Substitutions in a minibinder against an Lrp/AsnC family regulator

The target was an Lrp/AsnC family transcriptional regulator from an unclassified Phenylobacterium.

Target sequence: MRQSGSRRLSGSGEDALRRVLAGRREGRIRDLPDLSGLDARAVRKRLSVMRHDGTATWSAVFVPAKVGRPVEAISYVKLADPSRAGLRRFEAYCHEDGAVATAALVTGGYDYVLTGYFADVGAARTWQRELSLRPEVARVQQKIIQTRFGHALSGAPWF

Starting binder sequence: MSFFEEQYEEVKDLLPEQEQLHLLKIAKFFEQVDDPKGKEVAKEIFLEMKESVEKGDPNEILNQ

This is the structural model for those sequences.
């Protein structure tokens, strides 16, 4: 049996959930059962469906210091070969190296900004030196983060 | 195959591509942790992430 419009299979609770998530700045996930009228199990199942259709995303956050990596570094990278093929080769390397937490292609005097987490300053320096020795890399300038503050504006994973 | 790679492979197909890449990056990062206590904590955290993926919870934050 199929009909357009309101069906018993859609339920008003699912519509309420979609409105809260579409608004993004009104509801919190912990509030979703009360706002939607669905129990927590039903909310979880509907969020799973929305995750696979792209309406919601899964992400995870952890504290690198808790795994022995308390030092954060930002590395500015200038490529020796900024051609499209050179960019693709460098980005492939960035995906494979677990030490590269994020990477961004940027404007200005450098081509990429990388972030990473290290056991100590010596480890960050060693990694930076090895990065500088790669044939596709012309220059690296590394900064050690002393203080981090602020709040992420988006919950979606970057890479 | 490392512990992290094995656990990632068990659940990756439950995630769309961007989330697969996110979890894979975490696995690669944890593989590089050399500190024995840090590696133990990383394994515990990764198992919690795997459970979160299996339950279908969005935006889970793990604090270990």
């Amino acid at each position: 049996m199929r009909q357009s419009g309101s069906r018993r299979l859609s339920g008003s609770g699912e519509d309420a959930l979609r409105r809260v998530l579409a608004g993004r700045r009104e509801g919190r996930i912990r509030d979703l059962p009360d706002l939607s009228g669905l129990d927590a199990r039903a909310v979880r199942k509907r969020l799973s469906v929305m995750r696979h259709d792209g309406t919601a995303t899964w992400s995870a956050v952890f504290v690198p210091a808790k795994v022995g990596r308390p030092v954060e570094a930002i590395s500015y990278v200038k490529l020796a070969d900024p051609s499209r093929a050179g960019l693709r080769r460098f980005e492939a390397y960035c995906h494979e190296d677990g030490a590269v937490a994020t990477a961004a292609l940027v404007t200005g005097g450098y081509d990429y900004v990388l972030t990473g987490y290290f056991a100590d300053v010596g480890a960050a320096r060693t990694w930076q030196r090895e990065l500088s020795l790669r044939p596709e890399v012309a220059r690296v300038q590394q900064k050690i983060i002393q203080t981090r503050f602020g709040h992420a504006l988006s919950g979606a994973p970057w890479f | 195959m490392s512990f992290f790679e094995e656990q990632y492979e068990e659940v990756k197909d439950l995630l769309p591509e961007q989330e697969q890449l996110h979890l894979l990056k975490i696995a690669k990062f944890f593989e590089q942790v050399d500190d024995p206590k840090g590696k133990e904590v990383a394994k515990e955290i990764f198992l919690e992430m795997k459970e979160s993926v299996e339950k279908g919870d969005p935006n889970e934050i793990l604090n270990q």

All structures and outcomes here were computed rather than measured, and real binding may differ.

The first design introduced Glu19Met and Lys25Tyr into the starting binder, producing a predicted loss in binding. Both positions lay in the binder's second helix. Glu19 had rested against target Thr57 and Trp58, while Lys25 had hydrogen-bonded to the backbone of target Cys94, His95, Asp97 and Val100. The variant could not be placed reliably on the target. A lysine's amino group can donate to several backbone carbonyls at once, which tyrosine cannot imitate, although Glu19Met may have shared the blame. The starting binder remained the incumbent, meaning the best design so far.

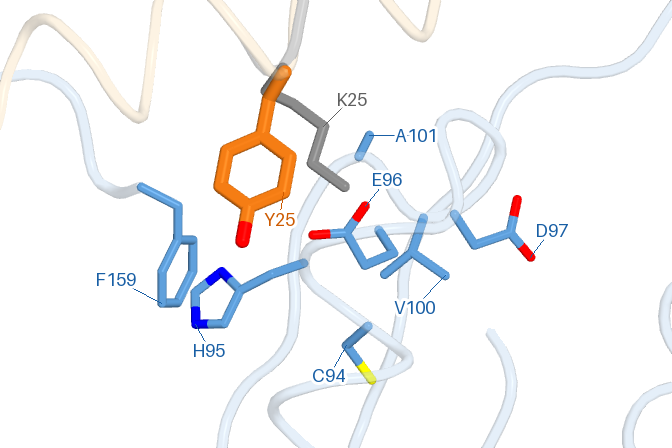
Lys25Tyr laid onto the earlier pose near target Cys94, His95, Asp97 and Val100, with the old side chain gray, the new one orange and target residues blue. In every panel, a dashed line is a polar contact in that particular model; only those that persist from model to model count as bonds in the text.

Following Leu23Met and Phe29Leu, also in the second helix, predicted binding was reduced. Leu23 had touched target Trp58, and the ring of Phe29 had nestled among target Phe62, Arg69, Gly98 and Tyr117. Again no dependable pose emerged. Leucine probably filled that partly aromatic site less well than a broad, flat ring, but the two substitutions were not tested apart. Neither was kept.

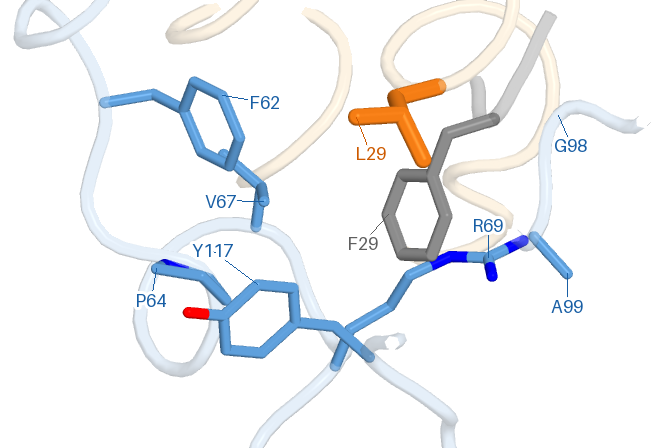
Phe29Leu with target Phe62, Arg69, Gly98 and Tyr117.

Asp34Glu, in the loop after the second helix, improved predicted affinity. The aspartate had made no lasting contact, whereas the glutamate formed a salt bridge with target Arg69. The two side chains carry the same charge, so the extra methylene presumably supplied the necessary reach. Elsewhere, binder Lys25 lost its packing against target Val100, and binder Glu60 lost a backbone hydrogen bond to target Ser59. This design became the incumbent.

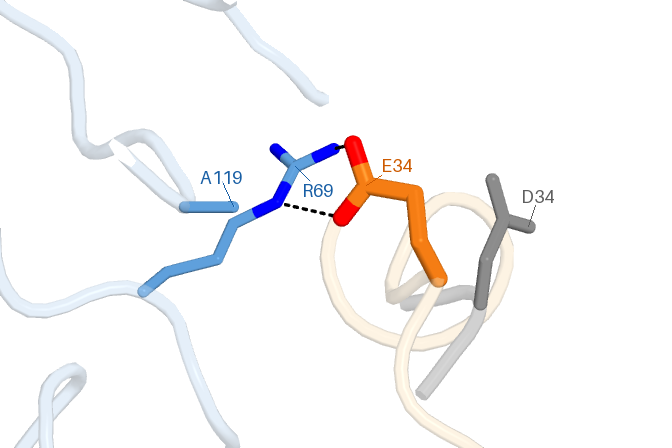
Asp34Glu with target Arg69 and Ala119.

The affinity of the variant carrying Pro58Lys and Ile61Asp was estimated to be close to the incumbent's. These positions, in the binder's late loop and the strand after it, had no steady target contact before or after. The pose shifted, bringing binder Leu21 and His22 against target Phe159 and binder Glu60 against target Ser48, while binder Ser52 lost its hydrogen bond to target Trp58. The new charges had found no partners, and the other changes may have cancelled out. The incumbent stood.

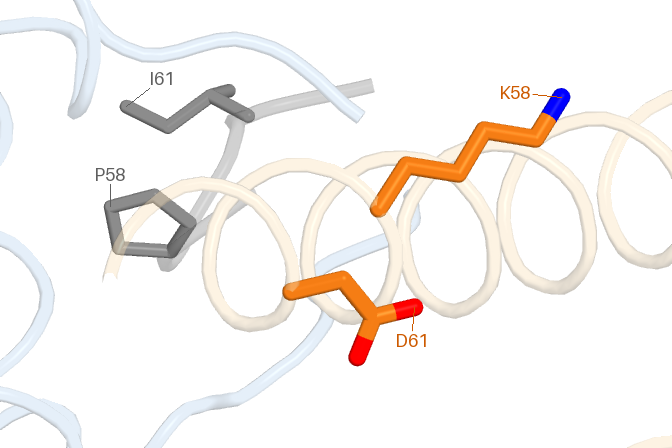
Pro58Lys and Ile61Asp, with the old binder laid onto the new pose and no target residue close enough to draw.

Glu19Tyr was likely detrimental to binding relative to the incumbent. In that complex, the second-helix glutamate had hydrogen-bonded to target Thr57 and to the backbone of target Trp58, besides lying against both. Tyrosine preserved the packing but lost the hydrogen bonds. This suggested that the position needed the carboxylate's polar interactions more than added bulk, a reading also consistent with the earlier design containing Glu19Met. Glutamate stayed.

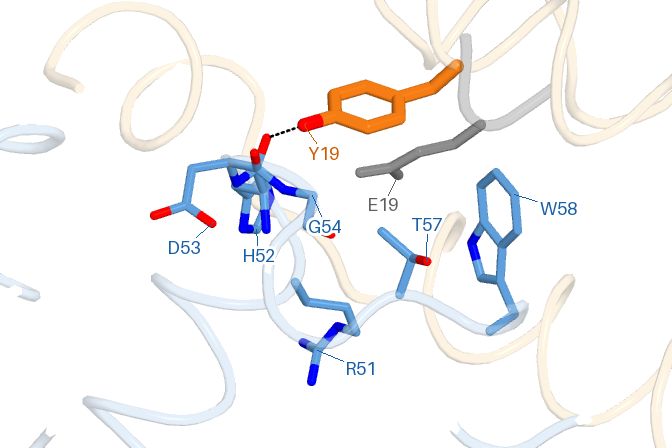
Glu19Tyr with target Arg51, Thr57 and Trp58.

The complex bearing Val41Lys and Met49Phe, both in the third helix, was predicted to be tighter than the incumbent's. Lys41 lay against target Val67 as the valine had, and Phe49 inherited the methionine's contacts with target Ala60 and Phe62. The pose shifted, and binder His22 came to rest on target Ala60. A rigid aromatic ring may have fitted this hydrophobic surface more snugly, but the unchanged partners offered little explanation, and neither substitution could be credited alone. Both were carried forward.

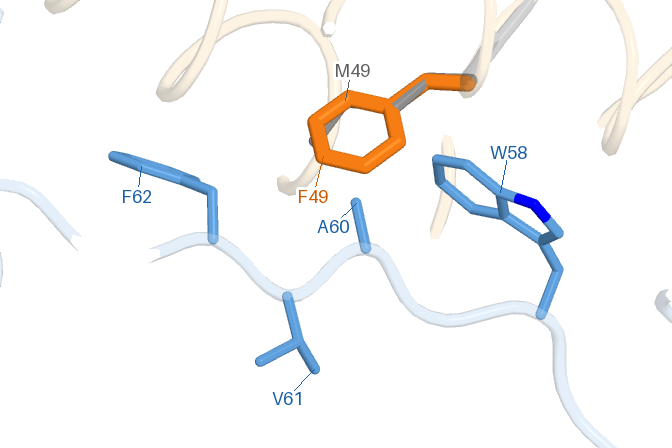
Met49Phe with target Trp58, Ala60 and Phe62, the old binder laid onto the new pose.

Introduced into the incumbent, Gln32His and Gly38His produced a computed loss in binding. Gln32, at the end of the second helix, had hydrogen-bonded to target Asp97 and the backbone of Ala99, and had lain against Gly98 and Ala99. Histidine retained only the Gly98 contact and a bond from its own backbone to target Arg69. In the third helix, His38 pressed against target Val67 and Gly68, which the glycine had only grazed.

Binder Pro58 gained contact with target Ile29, but the binder's Glu34 salt bridge disappeared, as did the contacts of its Phe29 and Lys41 with target Gly98 and Val67, respectively. The loss of glutamine's flexible amide and crowding at position 38 were both plausible causes. The pair was discarded.

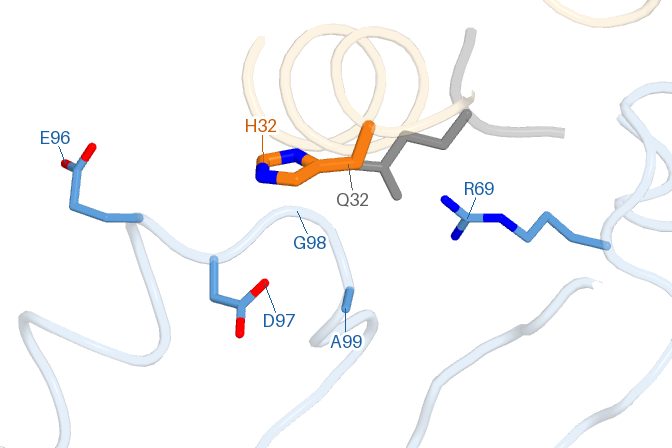
Gln32His with target Arg69, Asp97, Gly98 and Ala99.

Following Ser52Ala and Glu60Ile, modelled binding was enhanced. Ser52, in the third helix, had only brushed target Trp58, and alanine made no steady contact. The larger change came in the binder's strand, where Glu60 had formed a salt bridge with target Arg30. In a shifted pose, Ile60 settled among target Ile29, Leu47, Arg51 and Thr57 and made a backbone hydrogen bond with target Gly27.

Nearby, binder Asp57 bonded to the backbone of target Ile29 and Arg30, and binder Pro58 met target Ile29, although binder His22 lost its packing on target Ala60. Isoleucine suits strands, and burying it may have been worth more than the salt bridge, though Ser52Ala could also have contributed. This design became the incumbent.

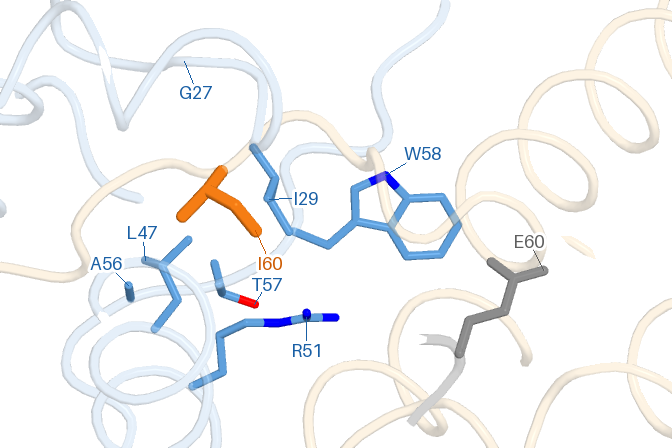
Glu60Ile with target Gly27, Ile29, Leu47, Arg51 and Thr57, the old binder laid onto the new pose.

Lys25Pro and Gln32Asn together greatly weakened predicted affinity. No trustworthy pose was found to compare with the hydrogen bonds that these second-helix residues had made along the target's stretch from Cys94 to Val100. Proline removes lysine's amino group and tends to break a helix, while asparagine offers glutamine's amide on a shorter arm. Either could have done harm, and both were dropped.

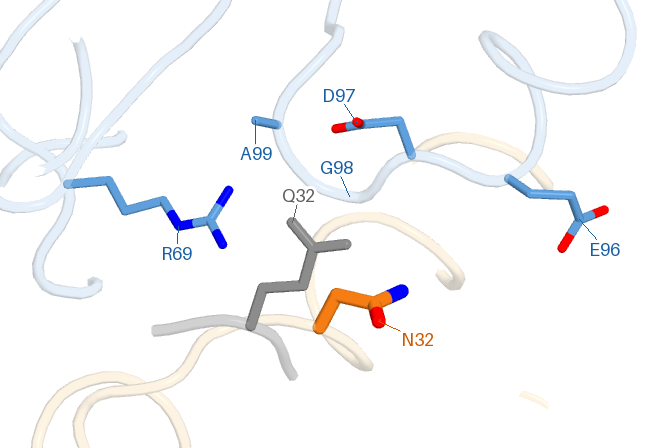
Gln32Asn with target Arg69, Asp97, Gly98 and Ala99.

The Phe30Trp variant's affinity was estimated to be far lower than the incumbent's. From the second helix, Phe30 had sat against target Phe62 and Val67, and with tryptophan the binder had no convincing placement. Both residues are aromatic, so the likelier problem was shape: the larger indole may have crowded the interface or the binder's own core. Phenylalanine was retained.

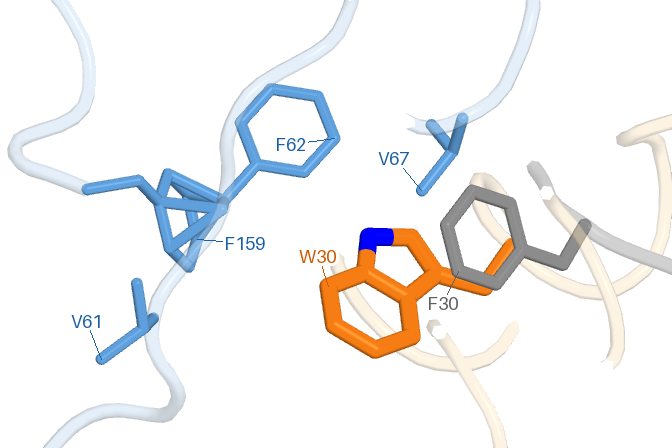
Phe30Trp with target Phe62 and Val67.

Leu62Glu, in the binder's strand, was likely neutral for binding. Leucine had touched target Leu21 and Ala22. Glutamate still reached Leu21 and hydrogen-bonded to the backbone of Ala22, while binder His22 regained its contact with target Ala60. A polar interaction apparently made up for some lost hydrophobic contact, and the incumbent was unchanged.

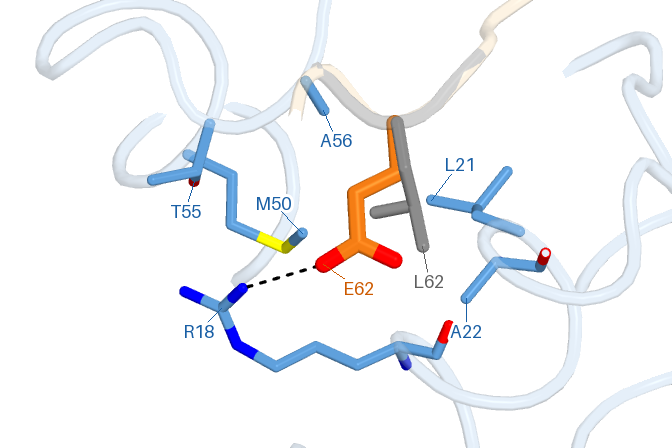
Leu62Glu with target Arg18, Leu21 and Ala22.

The complex bearing Phe49Leu and Asp57Ser was predicted to be looser than the incumbent's. In the third helix, Phe49 had spanned target Trp58, Ala60 and Phe62, but leucine fell short of Phe62. In the following loop, Asp57 had touched target Arg28, formed a salt bridge with Arg30 and bonded to the backbone of Ile29 and Arg30, whereas serine merely skimmed Ile29. Binder Asn63 also lost its hold on target Gly54 and Thr55's neighbor Thr57. Reduced reach and the missing negative charge could each have mattered, and neither substitution was kept.

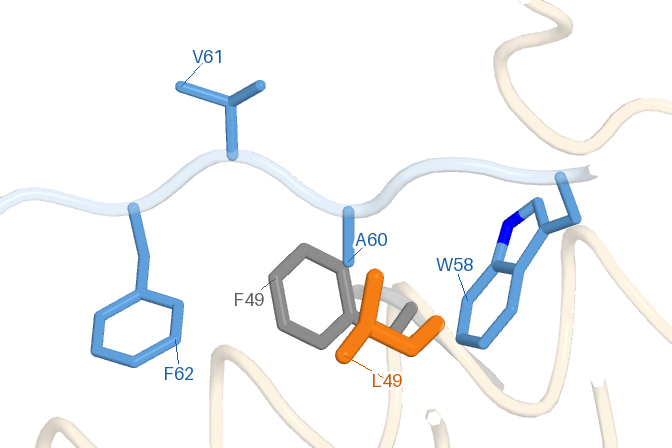
Phe49Leu with target Trp58, Ala60 and Phe62.

Introduced into the incumbent, Gly38Ile and Phe49Ile produced a large predicted loss in binding. No reliable pose remained for this pair of third-helix substitutions. Gly38 had lain just within reach of target Val67 and Gly68, perhaps leaving little room for a branched side chain. Isoleucine at position 49 probably lacked the reach across to target Phe62 that methionine and phenylalanine had shown. Their separate effects were unknown, and the incumbent stood.

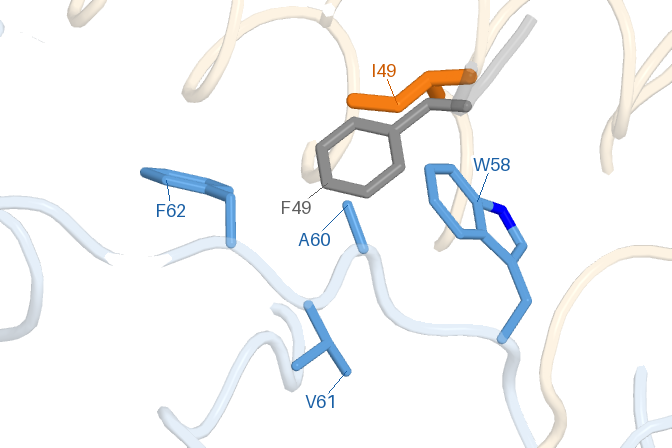
Phe49Ile with target Trp58, Ala60 and Phe62.

Following Pro58Leu, in the loop before the strand, predicted binding was enhanced. Leucine kept proline's contacts with target Ile29 and Trp58 and added a backbone hydrogen bond with Ile29. Binder His22 gained contact with target Phe159, while binder Asp57 gave up its bonds to the target backbone. Proline has no backbone NH, so replacing it plausibly freed a donor while preserving hydrophobic contact. Lysine had offered that donor too, without benefit, but alongside Ile61Asp and before this loop had settled against target Ile29. Pro58Leu was carried forward.

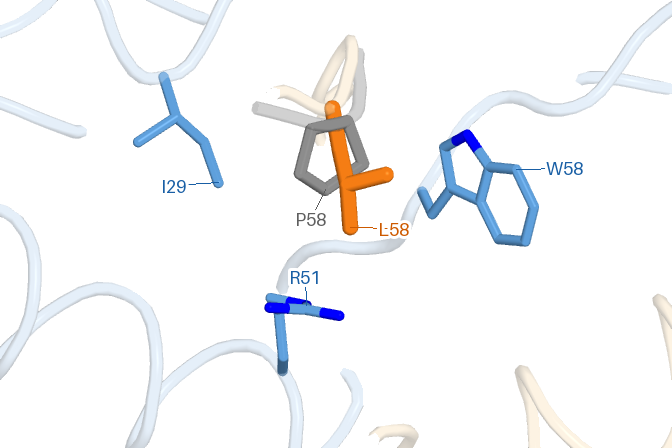
Pro58Leu with target Ile29, Arg51 and Trp58.

Phe30Trp, tried on this new incumbent, sharply weakened predicted affinity. As before, phenylalanine had rested on target Phe62 and Val67, and the tryptophan variant could not be positioned with confidence. The repeat supported a size limit at this site, and the substitution was discarded.

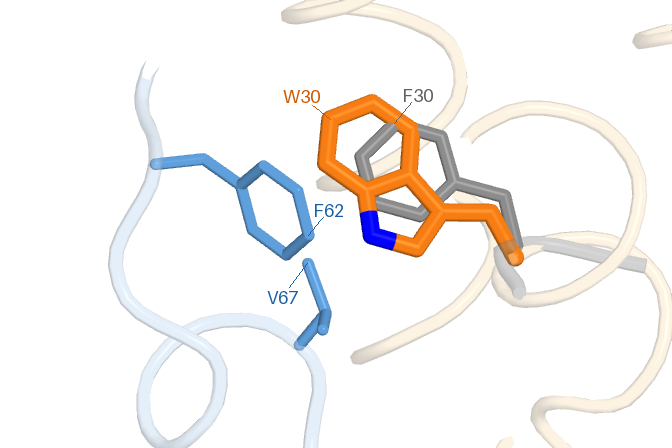
Phe30Trp laid onto the earlier pose, with target Phe62 and Val67.

The Ser2Asp variant's affinity was estimated to be about the same as the incumbent's. Neither residue at this position near the binder's N-terminus made steady contact with the target, so the added charge presumably had nothing to act on. Serine stayed.

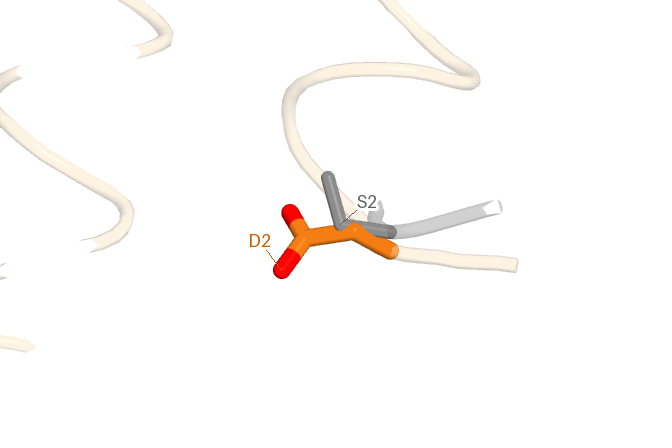
Ser2Asp, with no target residue close enough to draw.

The best design overall therefore carried Asp34Glu, Val41Lys, Met49Phe, Ser52Ala, Pro58Leu and Glu60Ile. Its interface was modelled with confidence, and it was predicted to bind far better than the starting binder.

Final binder sequence: MSFFEEQYEEVKDLLPEQEQLHLLKIAKFFEQVEDPKGKEKAKEIFLEFKEAVEKGDLNIILNQ

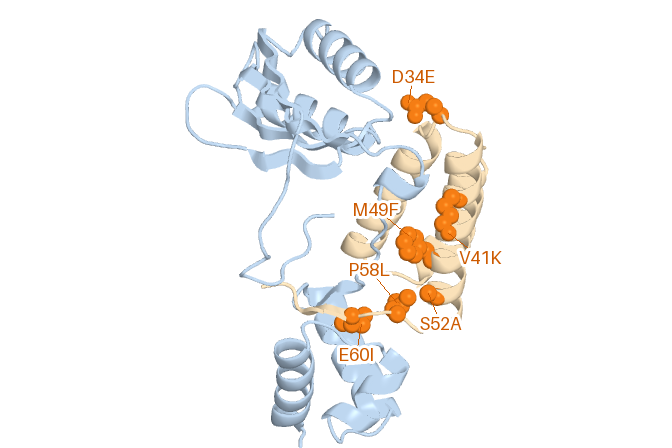
The whole final complex, with the target pale blue, the binder pale orange and the side chains that differ from the start as orange spheres.

The predictions favored a binder that covered target Trp58, Ala60, Phe62 and Val67 with well-fitted hydrophobic residues, notably phenylalanines at binder positions 29, 30 and 49. Around these, they favored polar side chains with the right reach: binder Glu19 by target Arg51 and Trp58, Lys25 and Gln32 along the target's Cys94 to Val100 stretch, Glu34 opposite target Arg69, and Asp57 opposite target Arg28 and Arg30. Near its C-terminus, the preferred binder placed Leu58 and Ile60 against target Ile29, with their backbones hydrogen-bonded to the target.

The clearest things to avoid, each tested alone, were tryptophan at binder position 30 and tyrosine at 19. With the caution due to paired substitutions, the predictions also argued against replacing binder Lys25, Gln32 or Asp57, using branched aliphatic residues at 29 or 49, and adding bulk at 38. Charges placed away from any target partner brought no predicted gain.